# Fitting a nanobody to Cmr5

How can one binder cover exposed aromatic rings while also satisfying the charged side chains around them? That is the problem posed by a largely helical site on Cmr5, a CRISPR type III-B/RAMP module-associated protein from a Candidatus Bathyarchaeota archaeon.

Target sequence: MEALNYPKILVEKFYRLAFNRNFAEAERLLGRIKNRLPKGDWGKGFLAALEGVLAACRTRDDKYVFVNKLPNDKKQLLKAAKDFRLRKESQVSSDFDKGFFTAWEYLAKIMAEGKVKRPS

Starting nanobody: QVQLVESGGGLAKPGGSLRLSCVATGTVFNIFSMGWYRQAPGKDRELVAEIIGADIIKYADSVKGRFTISRDDAKNAVYLQMSDLKSEDTAVYYCNINSFGSYARFYGSDGYWGQGTRVTVSS

Computed backbone of the complex, before any changes:
């Protein structure tokens, strides 16, 4: 496991709240998460990913947004996690990109573990 | 700005083949998905095939085994090889590319669409 750069338990709860459409609680939790992220571009990128997921969950017309394109089965979710890991480890990846794709990689992993279920 | 240019549509007979191409006119960073949708007259737009991430491929049940999606990252292109064409494949086919852009916070992704290319399958 990577060094702990973010509060995993709170982030998992944030994803669960957002996917269950509990947006008021998800926003409050996002504020707490923000205060516990590394300062600088890595933390800004991580936060941007969480805000993007929340925004996508709020939309009603969403078969075209990427949160709804994430696969449903464990094997394909692990492939998505690997793709996000490769993106954050790219030679051209900025600190913002590293934080951004860490948040997406974590989402794919906890979905694969059955801890968070994408809404239908 | 980025524009998607489709080509390869046209008239085909049942059992025939067509190859659709879609090329982006600019650079799209952090592409999440590339795919093809289609819309027949009076119907909703539906997914035909898409590539998600590096190698996750999804097909509509109606085209499995007959259509093949592929991409060429060096050319910023996505392709749809259509074989064993049927009259129900008649539609306008749209290329779609989605990316993780700086505006992902607002829409969750940046989406790009082509103008569409018409495929007609008739006797």
């Amino acid at each position: 496991m990577e060094a702990l750069n973010y509060p995993k338990i709170l982030v998992e709860k944030f994803y669960r709240l957002a996917f269950n459409r509990n947006f008021a609680e998800a926003e409050r939790l996002l504020g707490r998460i923000k205060n516990r992220l590394p300062k600088g571009d890595w933390g800004k990128g991580f936060l941007a990913a969480l805000e993007g997921v929340l925004a996508a969950c709020r939309t009603r017309d969403d078969k075209y947004v990427f949160v709804n394109k994430l696969p449903n089965d464990k094997k394909q979710l692990l492939k998505a996690a690997k793709d996000f890991r490769l993106r954050k480890e790219s030679q051209v990846s900025s600190d913002f990109d590293k934080g951004f794709f860490t948040a997406w990689e974590y989402l794919a992993k906890i979905m694969a573990e059955g801890k968070v279920k994408r809404p239908s | 700005q980025v524009q998607l240019v489709e080509s390869g549509g046209g008239l085909a007979k049942p059992g025939g083949s067509l190859r659709l191409s879609c090329v982006a006119t600019g650079t799209v960073f952090n592409i999440f998905s590339m795919g093809w949708y289609r819309q027949a007259p009076g119907k909703d737009r539906e997914l035909v095939a898409e590539i998600i991430g590096a190698d996750i491929i999804k097909y509509a049940d109606s085209v499995k085994g007959r259509f093949t999606i592929s991409r060429d990252d060096a050319k910023n292109a996505v392709y749809l090889q259509m074989s064993d064409l049927k009259s129900e494949d008649t539609a306008v086919y749209y290329c779609n590319i989605n990316s993780f852009g700086s505006y992902a916070r607002f829409y969750g992704s940046d989406g790009y669409w082509g103008q569409g290319t018409r495929v007609t399958v008739s006797s």

All structures and changes in binding here are computed, not measured. Residues are numbered sequentially along each chain, not by an antibody scheme. Each variant is built on and compared with the running best, initially the starting nanobody.

## I31L and E50P

What happens with I31L in CDR1 and E50P in CDR2?

Result: A large predicted loss, with no reliable pose. In the starting binder, Ile31 hydrogen-bonds through its backbone to target Arg87, and Glu50 forms a salt bridge with target Lys69. Proline removes that charge and may distort the backbone, though its effect is not isolated.

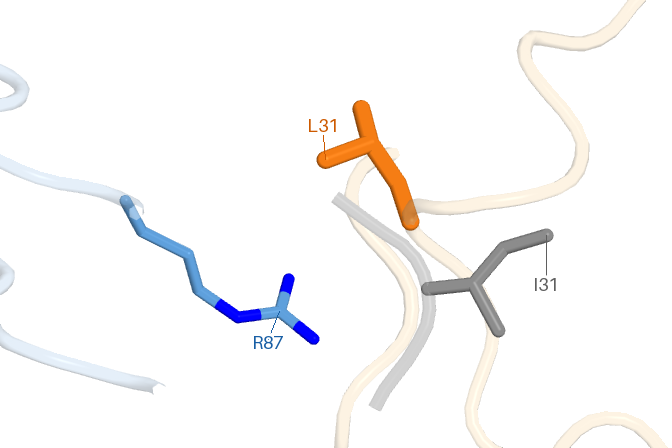
I31L near target Arg87, with the variant overlaid on the earlier pose, the old side chain gray, the new one orange and the target's residues blue. The close-ups each come from a single predicted structure, whose polar contacts are dashed; the text goes by what most predictions agree on, which may be fewer bonds.

## G53L

Does CDR2 benefit from G53L?

Result: The substitution is predicted to be helpful and joins the running best. Binder Gly53 only grazes target Asp83 and Arg87, whereas leucine rests against target Phe66, Ala80, Asp83 and Phe84. It probably fills a largely nonpolar hollow that glycine leaves empty.

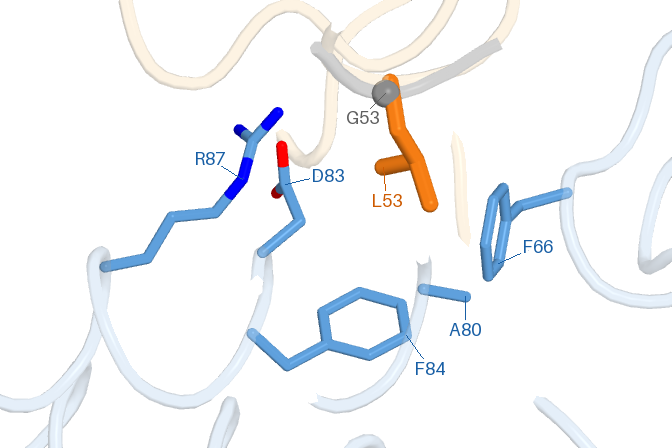
G53L among target Phe66, Ala80, Asp83, Phe84 and Arg87.

## E50D and F106Y

How does E50D fare alongside F106Y in CDR3?

Result: This variant is predicted to bind better, and both substitutions are kept. The binder's shorter Asp50 preserves the salt bridge to target Lys69. Binder Phe106 has no lasting contact, but tyrosine, with its added hydroxyl, touches and hydrogen-bonds to target Glu51. Either substitution could supply the gain.

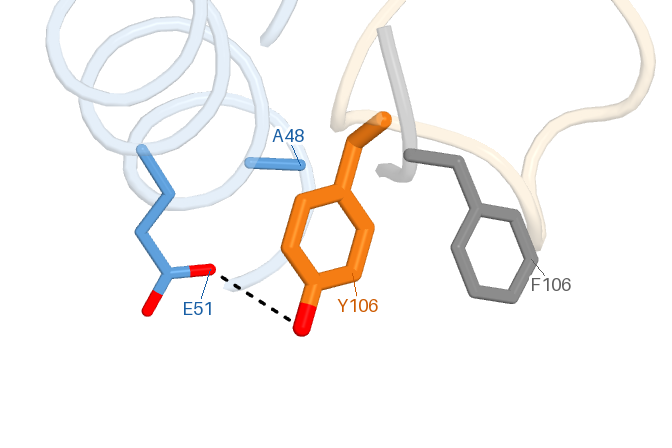
F106Y near target Ala48 and Glu51, with the old binder overlaid on the new pose.

## I56M and N98W

What follows from I56M in CDR2 with N98W in CDR3?

Result: The pair is predicted to be harmful. Binder Met56 keeps isoleucine's contact with target Gln76 and adds Pro71. Binder Asn98 only brushes target Tyr64 and Lys69, while tryptophan lies against Tyr64 and hydrogen-bonds to its backbone. The pose shifts, so the added bulk may compromise the fit elsewhere.

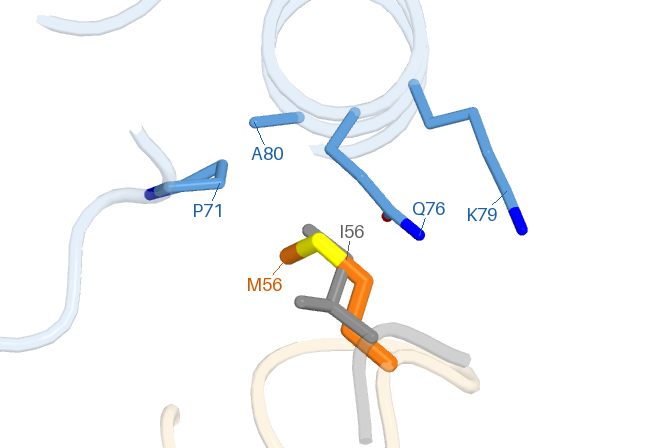
I56M beside target Pro71, Gln76, Lys79 and Ala80.

## L53S

What does the small, polar side chain of L53S do?

Result: The variant is predicted to bind far worse. Serine loses leucine's hold on target Phe66, Ala80, Asp83 and Phe84. The binder shifts, its Ala54 loses a backbone hydrogen bond to target Asp83, and its Arg71 approaches the like-charged target Arg87. Leucine appears to anchor the loop.

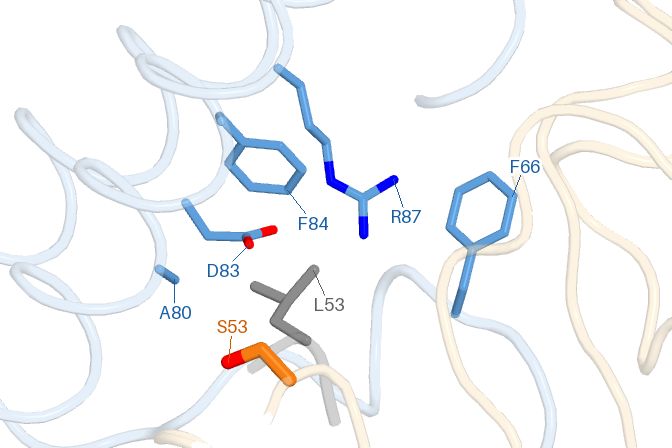
L53S with target Phe66, Ala80, Asp83, Phe84 and Arg87.

## I31F and L53Q

How do I31F and L53Q perform together?

Result: The predicted loss is large. No dependable pose emerges to show what becomes of binder Ile31's backbone bond to target Arg87, or of Leu53's packing. A polar amide probably suits the hollow poorly, but I31F may contribute too.

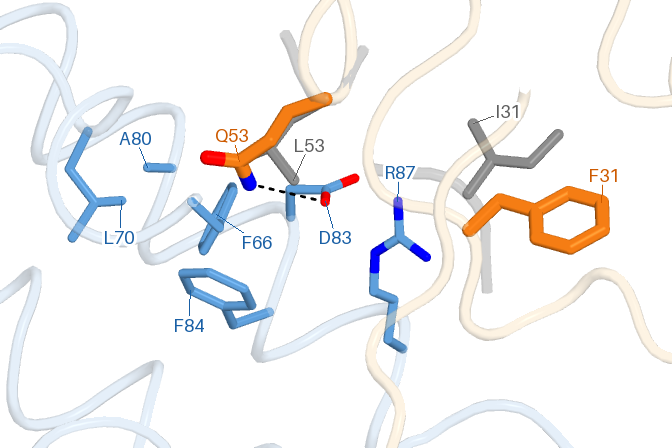
L53Q and I31F with target Phe66, Leu70, Ala80, Asp83, Phe84 and Arg87.

## I56V

Does removing one carbon with I56V matter?

Result: It is predicted to be harmful. Both side chains touch target Gln76, and the binder even gains a hydrogen bond from Ser33 to target Lys69 and a contact from Tyr107 to target Gly52. The contacts do not explain this loss.

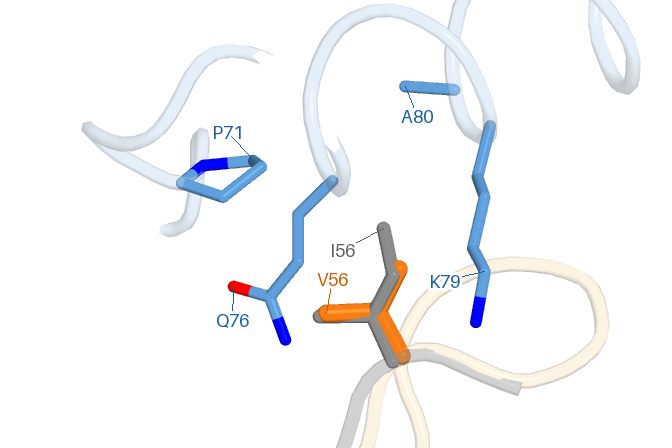
I56V beside target Pro71, Gln76, Lys79 and Ala80.

## A54V and D55Y

What comes of enlarging two CDR2 neighbors with A54V and D55Y?

Result: A large predicted loss. Binder Ala54's backbone hydrogen bond to target Asp83 dwindles to a glancing contact with valine. Binder Asp55's salt bridge to target Lys79 becomes simple packing with tyrosine. Losing either polar link could account for the outcome.

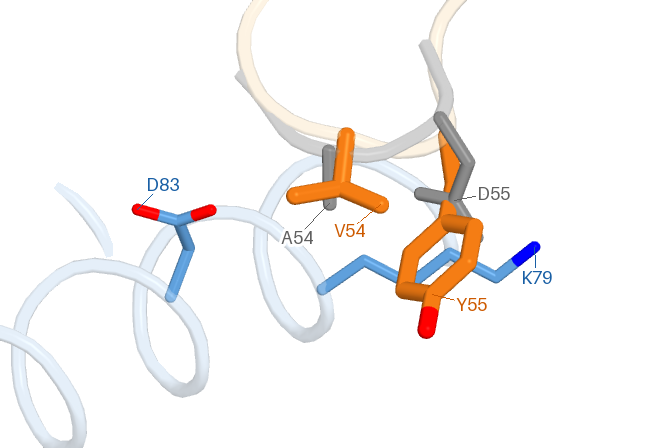
A54V and D55Y with target Lys79 and Asp83.

## N30V

How does CDR1 respond to the nonpolar N30V?

Result: This variant is predicted to bind worse. Valine touches target Phe101 as asparagine does, but the pose moves. The binder gains hydrogen bonds to target Lys69 and Tyr64, while its Ser33 and Tyr107 lose packing against target Lys69 and Ala55, respectively. These trades give no clear cause.

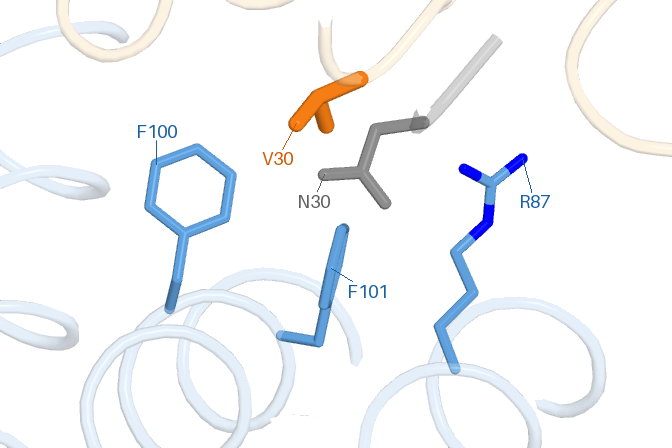
N30V near target Arg87, Phe100 and Phe101.

## F32L and F100K

What if F32L and F100K replace aromatic rings in CDR1 and CDR3?

Result: A predicted gain, and the pair enters the running best. Binder Phe32 contacts target Val65, Phe66 and Lys69, whereas leucine meets Phe66 and Phe101. Binder Phe100 sits against target Phe66, Phe84, Phe100, Phe101 and Trp104. Lysine keeps target Phe100 and Phe101 and adds a salt bridge to Asp97.

Lysine plausibly suits this edge because its carbon chain can cover rings while its tip reaches an acid. Neither substitution is tested alone, so the credit cannot be divided.

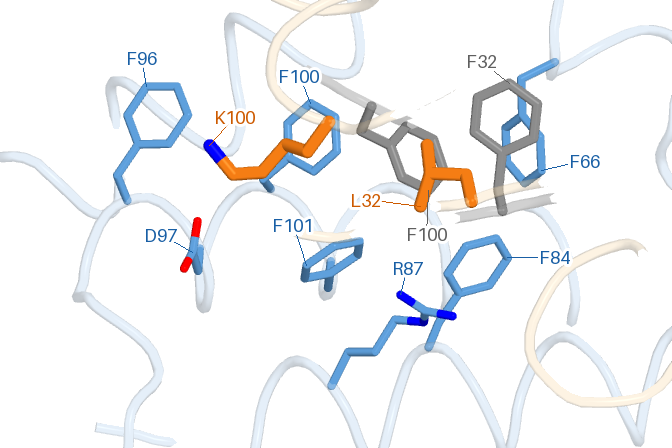
F100K and F32L with target Phe66, Phe84, Asp97, Phe100 and Phe101.

## I56H and S109L

What is the effect of I56H with S109L in CDR3?

Result: They are predicted to be very harmful, leaving the pose uncertain. In the running best, Ile56 now lies against target Lys79 and Ala80, while binder Ser109 has no stable partner. Histidine's polar ring may fit poorly, although S109L could also disturb its loop.

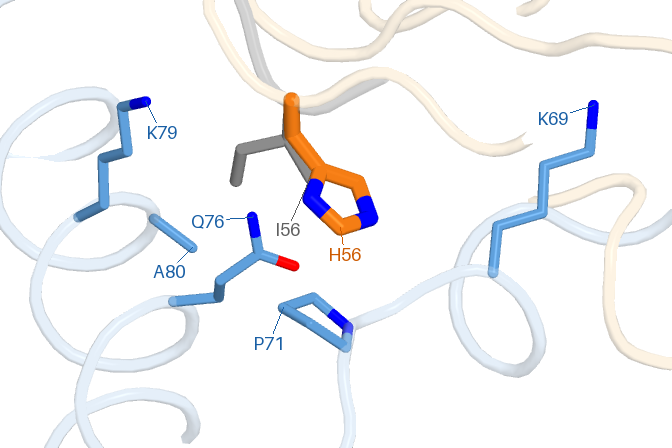
I56H overlaid on the earlier pose, near target Lys69, Pro71, Gln76, Lys79 and Ala80.

## L32K and L53I

Where do L32K and L53I lead?

Result: To a large predicted loss and no trustworthy pose. Binder Leu32 and Leu53 both touch target Phe66, and they reach Phe101 and Phe84, respectively. Lysine may bury an unpaired charge, and isoleucine branches closer to the backbone than leucine. Either could spoil the fit.

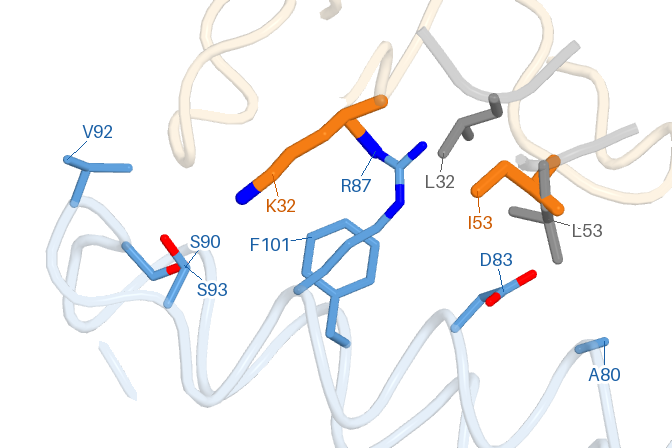
L53I and L32K with target Ala80, Asp83, Arg87, Ser90, Val92, Ser93 and Phe101.

## N30Y and L32A

How does redistributing CDR1's bulk with N30Y and L32A turn out?

Result: The variant is predicted to bind worse. Binder Tyr30 retains the contact with target Phe101 and adds a hydrogen bond to Asp97. Binder Ala32 keeps target Phe66, but both it and binder Lys100 lose target Phe101. Reduced cover of that ring may outweigh the new bond.

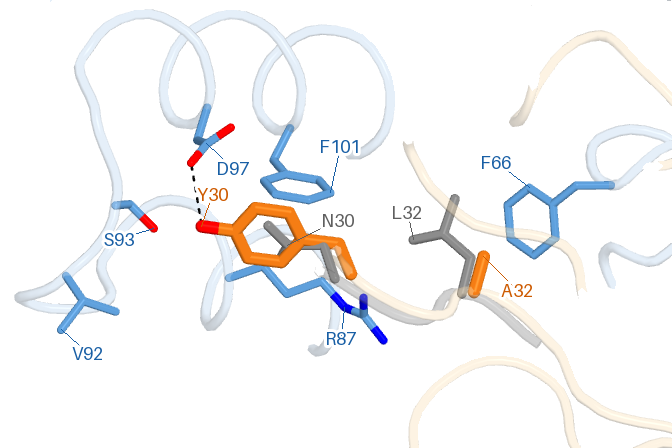
N30Y and L32A with target Phe66, Arg87, Asp97 and Phe101.

## L53D

What happens when L53D introduces an acid?

Result: It is predicted to be very harmful, and the binder cannot be placed reliably. In leucine's place, aspartate would press a charge against target Phe66 and Phe84, beside the negative Asp83. Both shedding water and repulsion are likely costs.

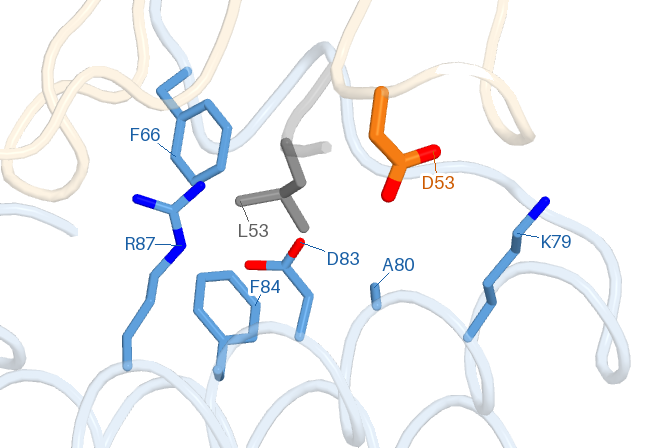
L53D overlaid on the earlier pose, among target Phe66, Lys79, Ala80, Asp83, Phe84 and Arg87.

## S33V and I56M

How does I56M fare when paired with S33V in CDR1?

Result: The predicted loss is large, with no convincing pose. Binder Ser33 hydrogen-bonds to target Lys69, which valine's side chain cannot do. Methionine may also upset binder Ile56's fit against target Lys79 and Ala80, so the cause remains open.

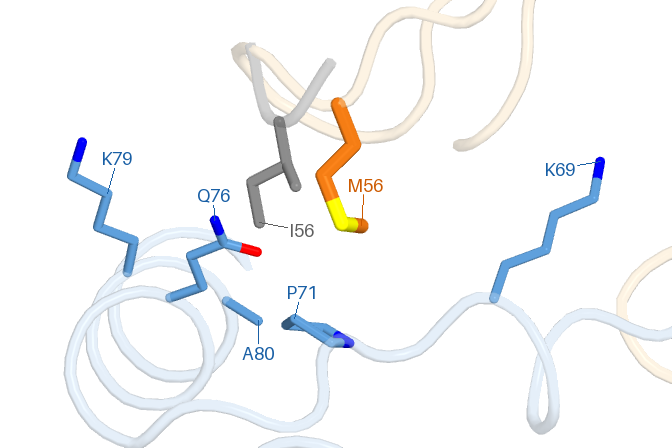
I56M with target Lys69, Pro71, Gln76, Lys79 and Ala80.

## L53M and K100Y

What do L53M and K100Y do together?

Result: They bring a predicted loss. Binder Met53 touches the same target residues as leucine. Binder Tyr100 still covers target Phe100 and Phe101, but a hydrogen bond replaces the salt bridge to Asp97. Binder Asn30 and Leu32 also lose target Phe101. The missing charge or methionine's flexibility could be responsible.

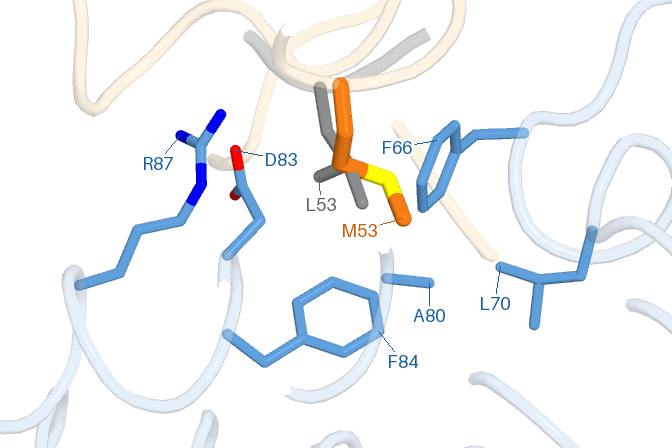
L53M among target Phe66, Leu70, Ala80, Asp83, Phe84 and Arg87.

## G53L, E50D, F106Y, F32L and F100K

The best design overall carries these substitutions and is predicted to bind far better than the starting nanobody.

Final sequence: QVQLVESGGGLAKPGGSLRLSCVATGTVFNILSMGWYRQAPGKDRELVADIILADIIKYADSVKGRFTISRDDAKNAVYLQMSDLKSEDTAVYYCNINSKGSYARYYGSDGYWGQGTRVTVSS

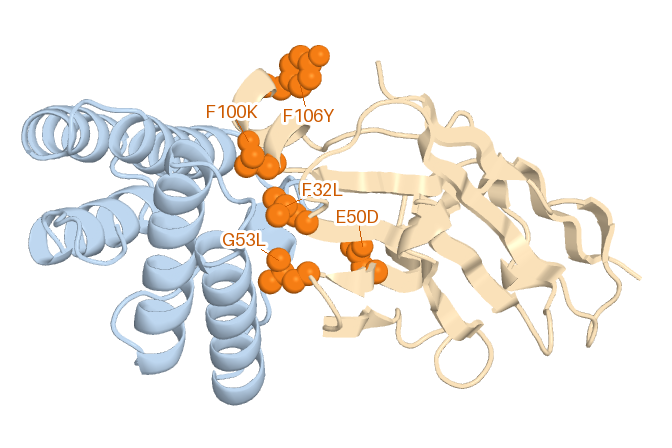
The final complex, with the target pale blue, the binder pale orange and side chains that differ from the start as orange spheres.

## What this target wants

The predictions most clearly favor leucine at binder position 53, against target Phe66, Ala80, Asp83 and Phe84. They also favor binder Leu32 and Lys100 together, which cover target rings while the lysine pairs with target Asp97. Binder Asp50 and Tyr106 help as a pair, although the tyrosine's bond to target Glu51 is not evident in the final model.

Polar partners surround this core. Binder Ser33, Tyr37, Asp50 and Asn96 engage target Lys69, and binder Asp55 pairs with target Lys79. The backbones of binder Ile31 and Ala54 bond to target Arg87 and Asp83. Binder Tyr103 covers target Phe66, Phe100 and Trp104, while framework Tyr37, Arg45 and Trp113 lie against target Tyr64, though no variant tests these binder positions.

The predictions favor keeping binder Asn30 and Ile56, where even valine is harmful, and leaving the Ala54 and Asp55 pair intact. They argue against tiny, polar or acidic side chains at position 53, and against assuming that an added contact means a better fit.